The starting design is an antibody Fv directed at a protein from Eubacteriales that contains a Phage-Barnase-EndoU-ColicinE5/D-RelE like nuclease 3 domain. Residues are numbered sequentially along each chain.

Target: MNNNIKPIINTPNIFSEYYEFISGYDYIYKSEGLVKHIEKRHPECIDYLSKLEEIISFPDYIGINPNEKEKSFELVKIFDANIQIGIKLDVSKDYLYVATLHTITNSKLQHRLKNGRLKKFDK

Starting design: VH: QVQLVQSGAEVKKPGSSVKVSCKASGGSISYYIVGWVRQAPGQGLEWVGSVVPFFDMANYARKFQGRVTITADKSSNIAYMELTSLRFEDTAVYYCARRRIPVPGITVTREERFDIVWGQGTTVTVSS VL: QSALTQPPSASGSPGQSVTISCTGTYNNRGLLYRISWYQQHAGKVPKLMIFEASKRASGVPDRFSGSKSGNTASLTVSGLQAEDEADYYCSSFNSNNNSLVFGGGTKLTVL

The heavy-chain CDR-H3 loop lies across target residues S23–Y29 and K93–Y95, forming salt bridges with D26 and D94. Light-chain CDR-L1 and CDR-L3 meet target N10–E17, largely through hydrogen bonds. All structures and binding outcomes here are computed, and none has been measured.

## Trial 1

Due to light-chain R29P/N98G, the predicted interaction is undermined. R29 bridges to target E17 and D122, whereas proline makes no stable contact. N98 hydrogen-bonds to target N10 and Y27, whereas glycine only grazes N10. Either loss could be responsible.

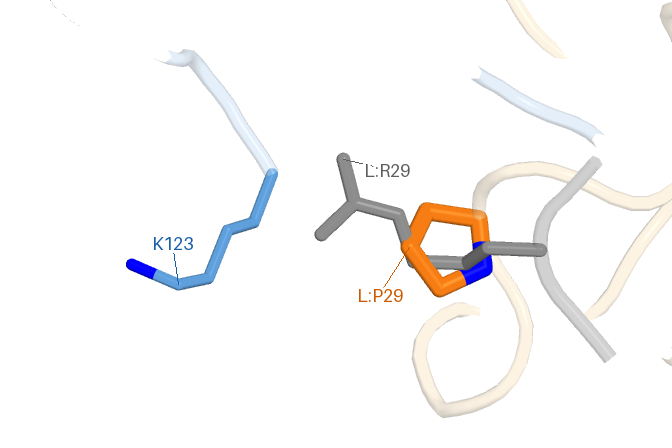
Light-chain R29P near target K123, with the old binder superposed on the new pose, the old side chain gray, the new orange and target residues blue. Here and below, any dashes link polar atoms that lie close in one sampled model; only those that persist from model to model count as bonds in the text.

## Trial 2

For heavy-chain I33F with light-chain R29P/G30A, the predicted change in binding is a large decrease. Neither residue at heavy-chain 33 contacts the target consistently. Light-chain A30 packs against target N13, but the R29 salt bridges disappear, along with a hydrogen bond from light-chain N96 to target N10.

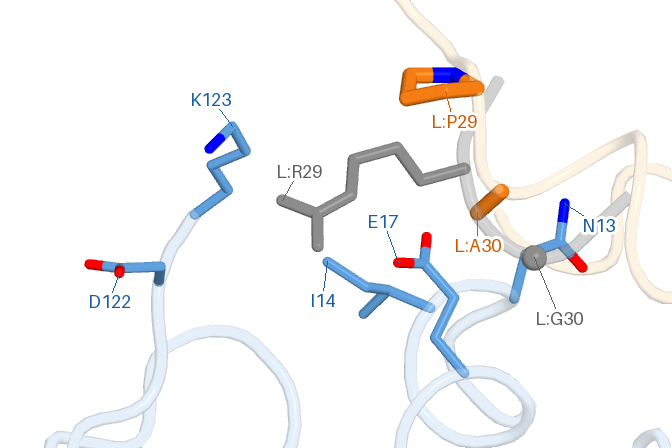
Light-chain R29P/G30A with target N13, E17 and D122.

## Trial 3

The light-chain R29P/G30A/F93Y variant loses much of its predicted affinity. F93 originally rests against target D26, but the variant cannot be placed reliably, so the effect of the added hydroxyl is unknown.

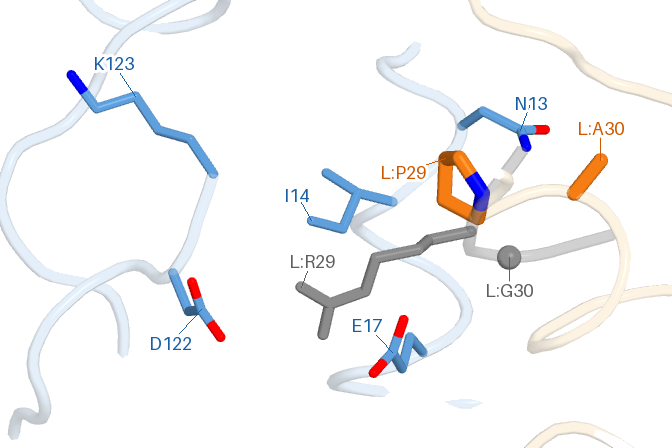
Light-chain R29P/G30A superposed on the earlier pose, beside target N13, E17 and D122.

## Trial 4

Heavy-chain I106Y/R113Q is evaluated next and hurts predicted binding. Position 106 is peripheral before and after. R113 lies against target G24 and Y25 and pairs with D94, contacts that the shorter, neutral glutamine abandons. Neighbouring heavy-chain F114 also leaves target S23 and G24, suggesting that the positive side chain anchors this part of CDR-H3.

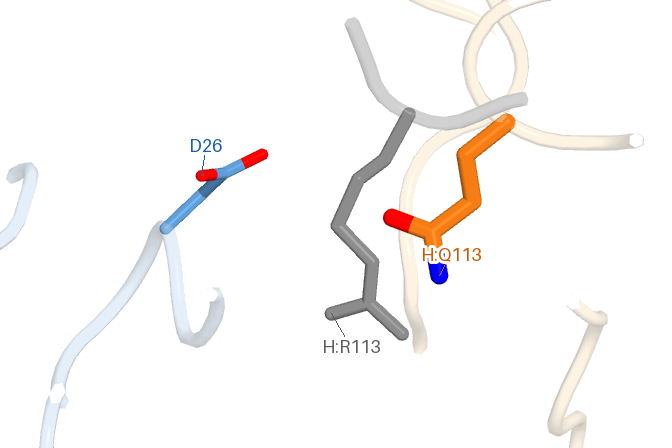
Heavy-chain R113Q near target D26, with the old binder superposed on the new pose.

## Trial 5

Introducing light-chain N28D/R29P is expected to lower binding. D28 gains a hydrogen bond to target N13, and P29 touches I14 through both packing and a backbone hydrogen bond. These additions apparently fail to offset the arginine's lost contacts with target E17 and D122.

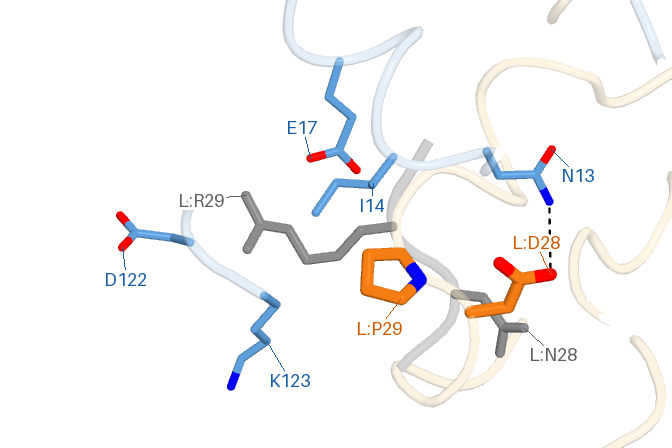
Light-chain N28D/R29P with target N13, I14, E17 and D122.

## Trial 6

With light-chain S95K/N97T, the modelled binder holds the target far less firmly. N97 only brushes target N10, whereas S95 hydrogen-bonds to N10, T11 and N13 and sits against D26. Lysine may be too long for this enclosed site, although no dependable pose is available to confirm it.

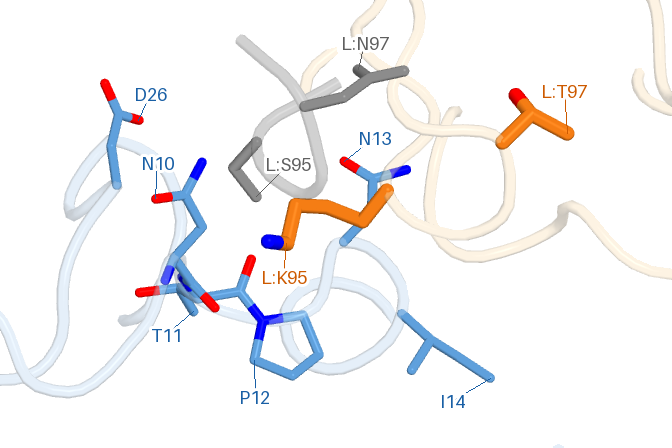
Light-chain S95K/N97T superposed on the earlier pose, beside target N10–I14 and D26.

## Trial 7

Due to light-chain R29P/G30A, the predicted interaction is severely undermined. No reliable pose emerges, and this pair is evidently damaging without the extra mutations of trials 2 and 3. Besides removing a charge, it restricts two consecutive backbone positions, which may prevent CDR-L1 from fitting the target helix.

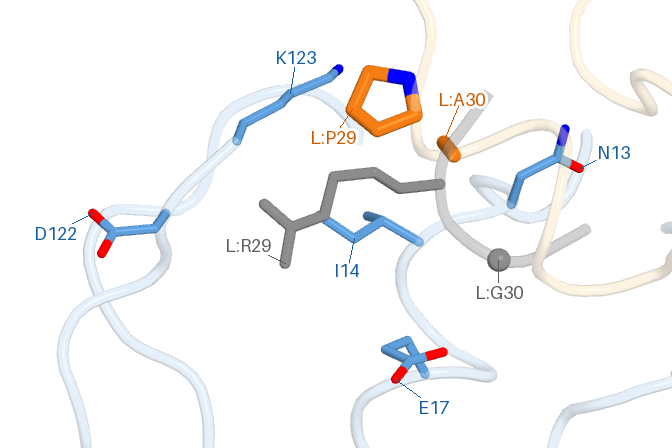
Light-chain R29P/G30A with target N13, I14, E17 and D122.

## Trial 8

For heavy-chain V52I with light-chain F93Q/N97D, the computed change in binding is a decrease. Heavy-chain 52 and light-chain 97 remain marginal contacts. Glutamine does not reproduce the packing of F93 against target D26, and light-chain R34 trades its hydrogen bonds to target N13 and S16 for a D26 salt bridge. The aromatic ring may help keep this polar network in place.

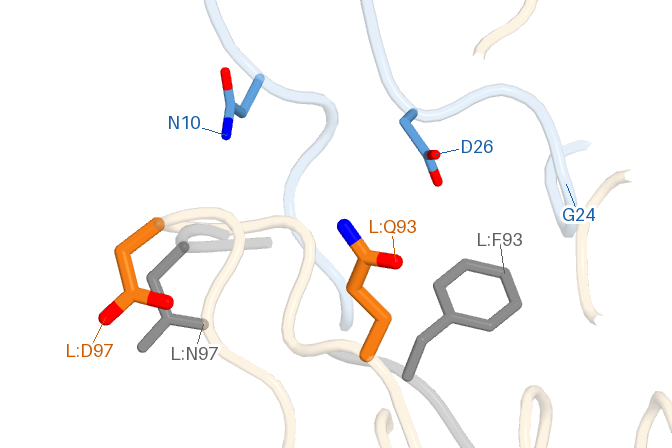
Light-chain F93Q/N97D with target N10, G24 and D26.

## Trial 9

The light-chain Y33T/N96E variant gains predicted affinity and becomes the current lead. Threonine replaces the tyrosine's packing on target S16 and E17 with a hydrogen bond to S16. E96 gives up a backbone bond to target N10 but adds packing on P12 and another hydrogen bond to N13. The light-chain G30 backbone now bonds to target S16 and E17, perhaps because the smaller threonine lets the loop approach. The two mutations' contributions cannot be separated.

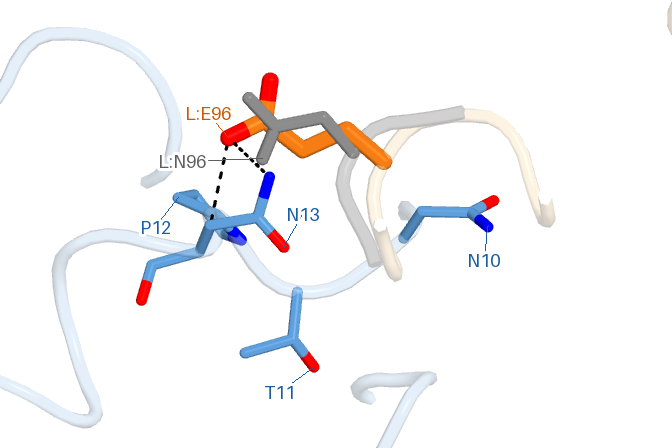
Light-chain N96E with target N10–N13.

## Trial 10

Heavy-chain P104V/G105N with light-chain E96N, on evaluation, greatly hurts predicted binding. V104 keeps target Y95 and reaches K93, but loses the proline's contacts with I5 and Y29. N105 retains the backbone bond to target K93, while the reversion at light-chain 96 gives up target P12. Replacing the proline–glycine pair may distort CDR-H3, though the reversion could also contribute.

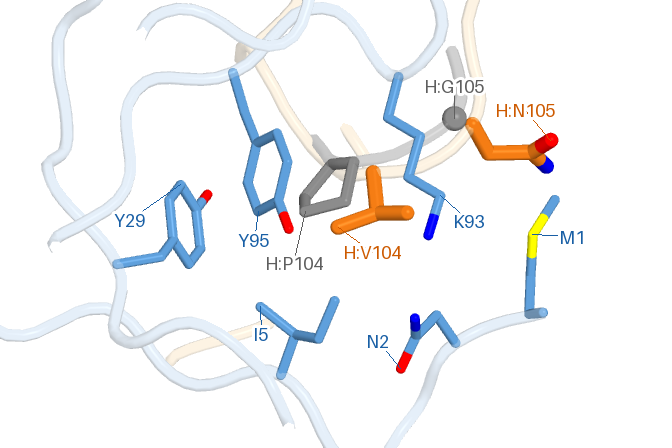
Heavy-chain P104V/G105N with target I5, Y29, K93 and Y95.

## Trial 11

Introducing heavy-chain P102L with light-chain L31I/S95A should lower binding, according to the prediction. P102 packs along target Y25, D26 and Y27, of which leucine retains only Y25. I31 largely withdraws from target N13, and A95, lacking a hydroxyl, loses the side-chain hydrogen bonds to target T11 and N13. Each mutation thins the interface.

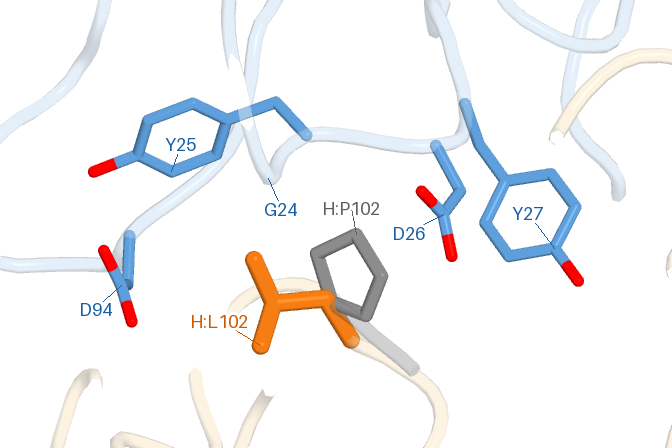
Heavy-chain P102L with target Y25, D26 and Y27.

## Trial 12

With heavy-chain R110Y/R113S and light-chain N94Y, the binder is predicted to hold the target far less firmly. The original residues hydrogen-bond to target S23, G24 and N13, respectively, and R113 also pairs with D94. The variant's placement is too uncertain to interpret, but the result is consistent with a need for positive charge at heavy-chain 113.

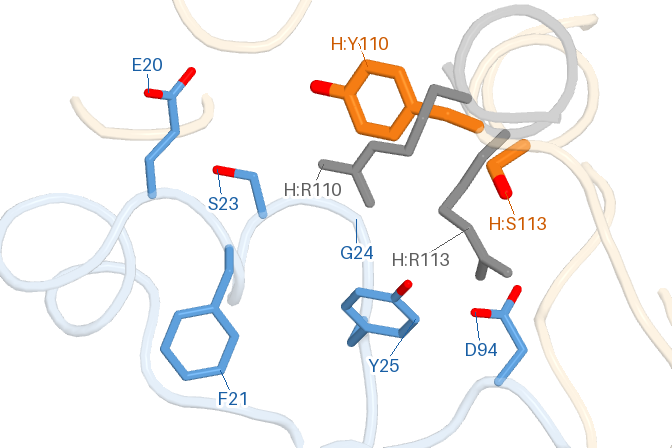
Heavy-chain R110Y/R113S with target S23, G24, Y25 and D94.

## Trial 13

Due to heavy-chain R99K/V103I/R113K, the predicted interaction is reinforced, and these mutations join the current lead. The lysines preserve the salt bridges to target D26 and D94, and K113 still lies against G24 and Y25 despite losing a hydrogen bond. Position 103 stays marginal. Elsewhere, heavy-chain F55 reaches target Y29, heavy-chain V108 bonds to target D94, and light-chain E52 bonds to target S23. The gain may reflect a small resettling of the interface with both charges retained.

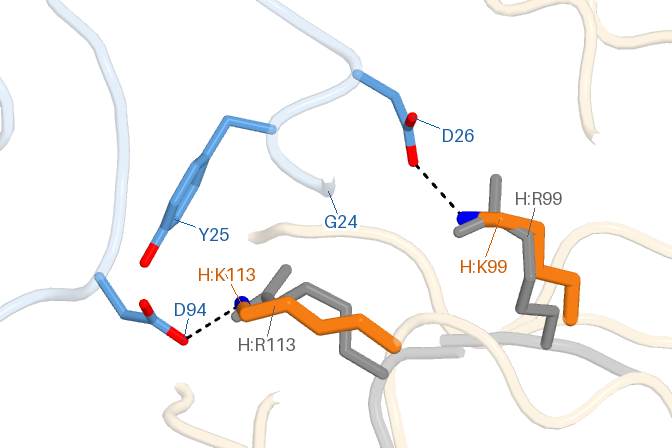
Heavy-chain R99K/R113K with target G24, Y25, D26 and D94.

## Trial 14

For heavy-chain F54I/P104L, the predicted change in binding is a decrease. Position 54 loses only a glancing contact with target M1. Leucine at 104 leaves target I5, Y29 and Y95 for M1, and the heavy-chain V108 bond to target D94 disappears. As in trial 10, proline's compact ring seems to suit this aromatic patch better than a branched side chain.

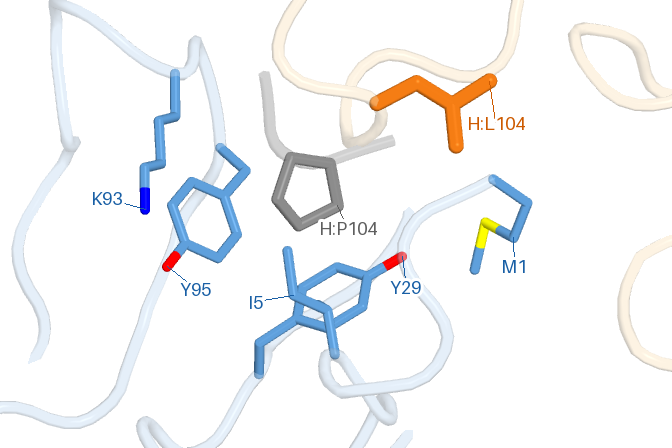
Heavy-chain P104L with target M1, I5, Y29 and Y95.

## Trial 15

The variant combining heavy-chain K113T with light-chain R34Y/N98E loses much of its predicted affinity. T113 lets go of target G24, Y25 and D94. Y34 still packs on target N13 but lacks the arginine's hydrogen bonds. E98 exchanges bonds to target N10 and Y27 for a probably repulsive approach to target E53. All three plausibly contribute.

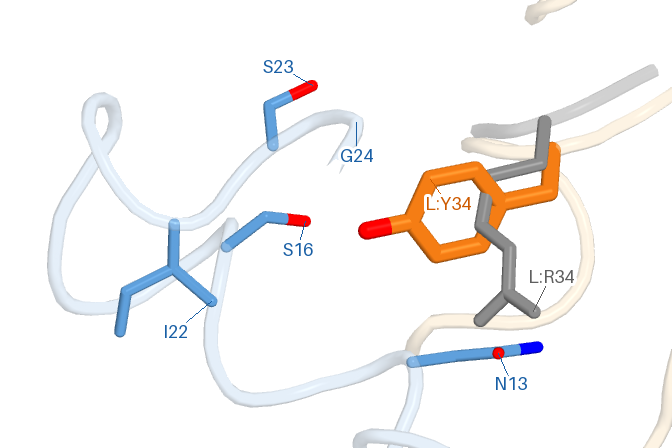
Light-chain R34Y near target N13, S16 and S23, with the old binder superposed on the new pose.

## Trial 16

Heavy-chain I33F/F54I with light-chain N28D is evaluated and helps predicted binding, so it becomes the current lead. None of the new side chains touches the target consistently, and their predecessors did so weakly at most. Heavy-chain T107 gains a hydrogen bond to target S92, while light-chain R29 now packs on target E17 without a salt bridge. These contacts do not clearly explain the gain. Each mutation appeared earlier in a weaker variant, where its partners may have been responsible.

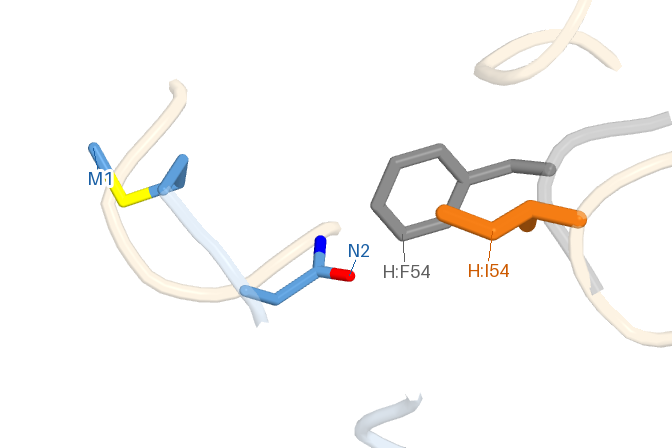
Heavy-chain F54I with target M1 and N2.

## What the predictions favor

The best design is that of trial 16, carrying heavy-chain I33F/F54I/R99K/V103I/R113K and light-chain N28D/Y33T/N96E. Its interface is modelled with confidence, and its predicted binding is far better than that of the starting design.

Final design: VH: QVQLVQSGAEVKKPGSSVKVSCKASGGSISYYFVGWVRQAPGQGLEWVGSVVPIFDMANYARKFQGRVTITADKSSNIAYMELTSLRFEDTAVYYCARKRIPIPGITVTREEKFDIVWGQGTTVTVSS VL: QSALTQPPSASGSPGQSVTISCTGTYNDRGLLTRISWYQQHAGKVPKLMIFEASKRASGVPDRFSGSKSGNTASLTVSGLQAEDEADYYCSSFNSENNSLVFGGGTKLTVL

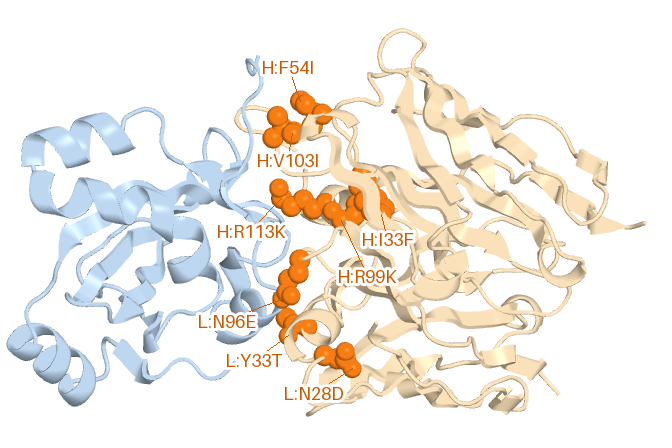
The final complex, with the target pale blue, the binder pale orange and side chains that differ from the start as orange spheres.

On the heavy chain, the predictions favor positive side chains at 99 and 113, facing target D26 and D94, and lysine serves at both. They also favor F55 and the prolines at 102 and 104 against the target's tyrosines, with G105 kept beside target K93.

On the light chain, they favor a polar network around target N10–E17: small hydroxyl-bearing residues at 33 and 95, glutamate at 96, and retention of R34 and N98, supported by aromatic F93. R29 is favored for its reach toward the target's C-terminus, although its E17 salt bridge appears dispensable.

Because mutations came in groups, these preferences are inferences. The changes to avoid are neutral residues at heavy-chain 113, replacement of the CDR-H3 prolines, a long side chain at light-chain 95, an acidic one at light-chain 98, and proline at light-chain 29, especially when followed by alanine.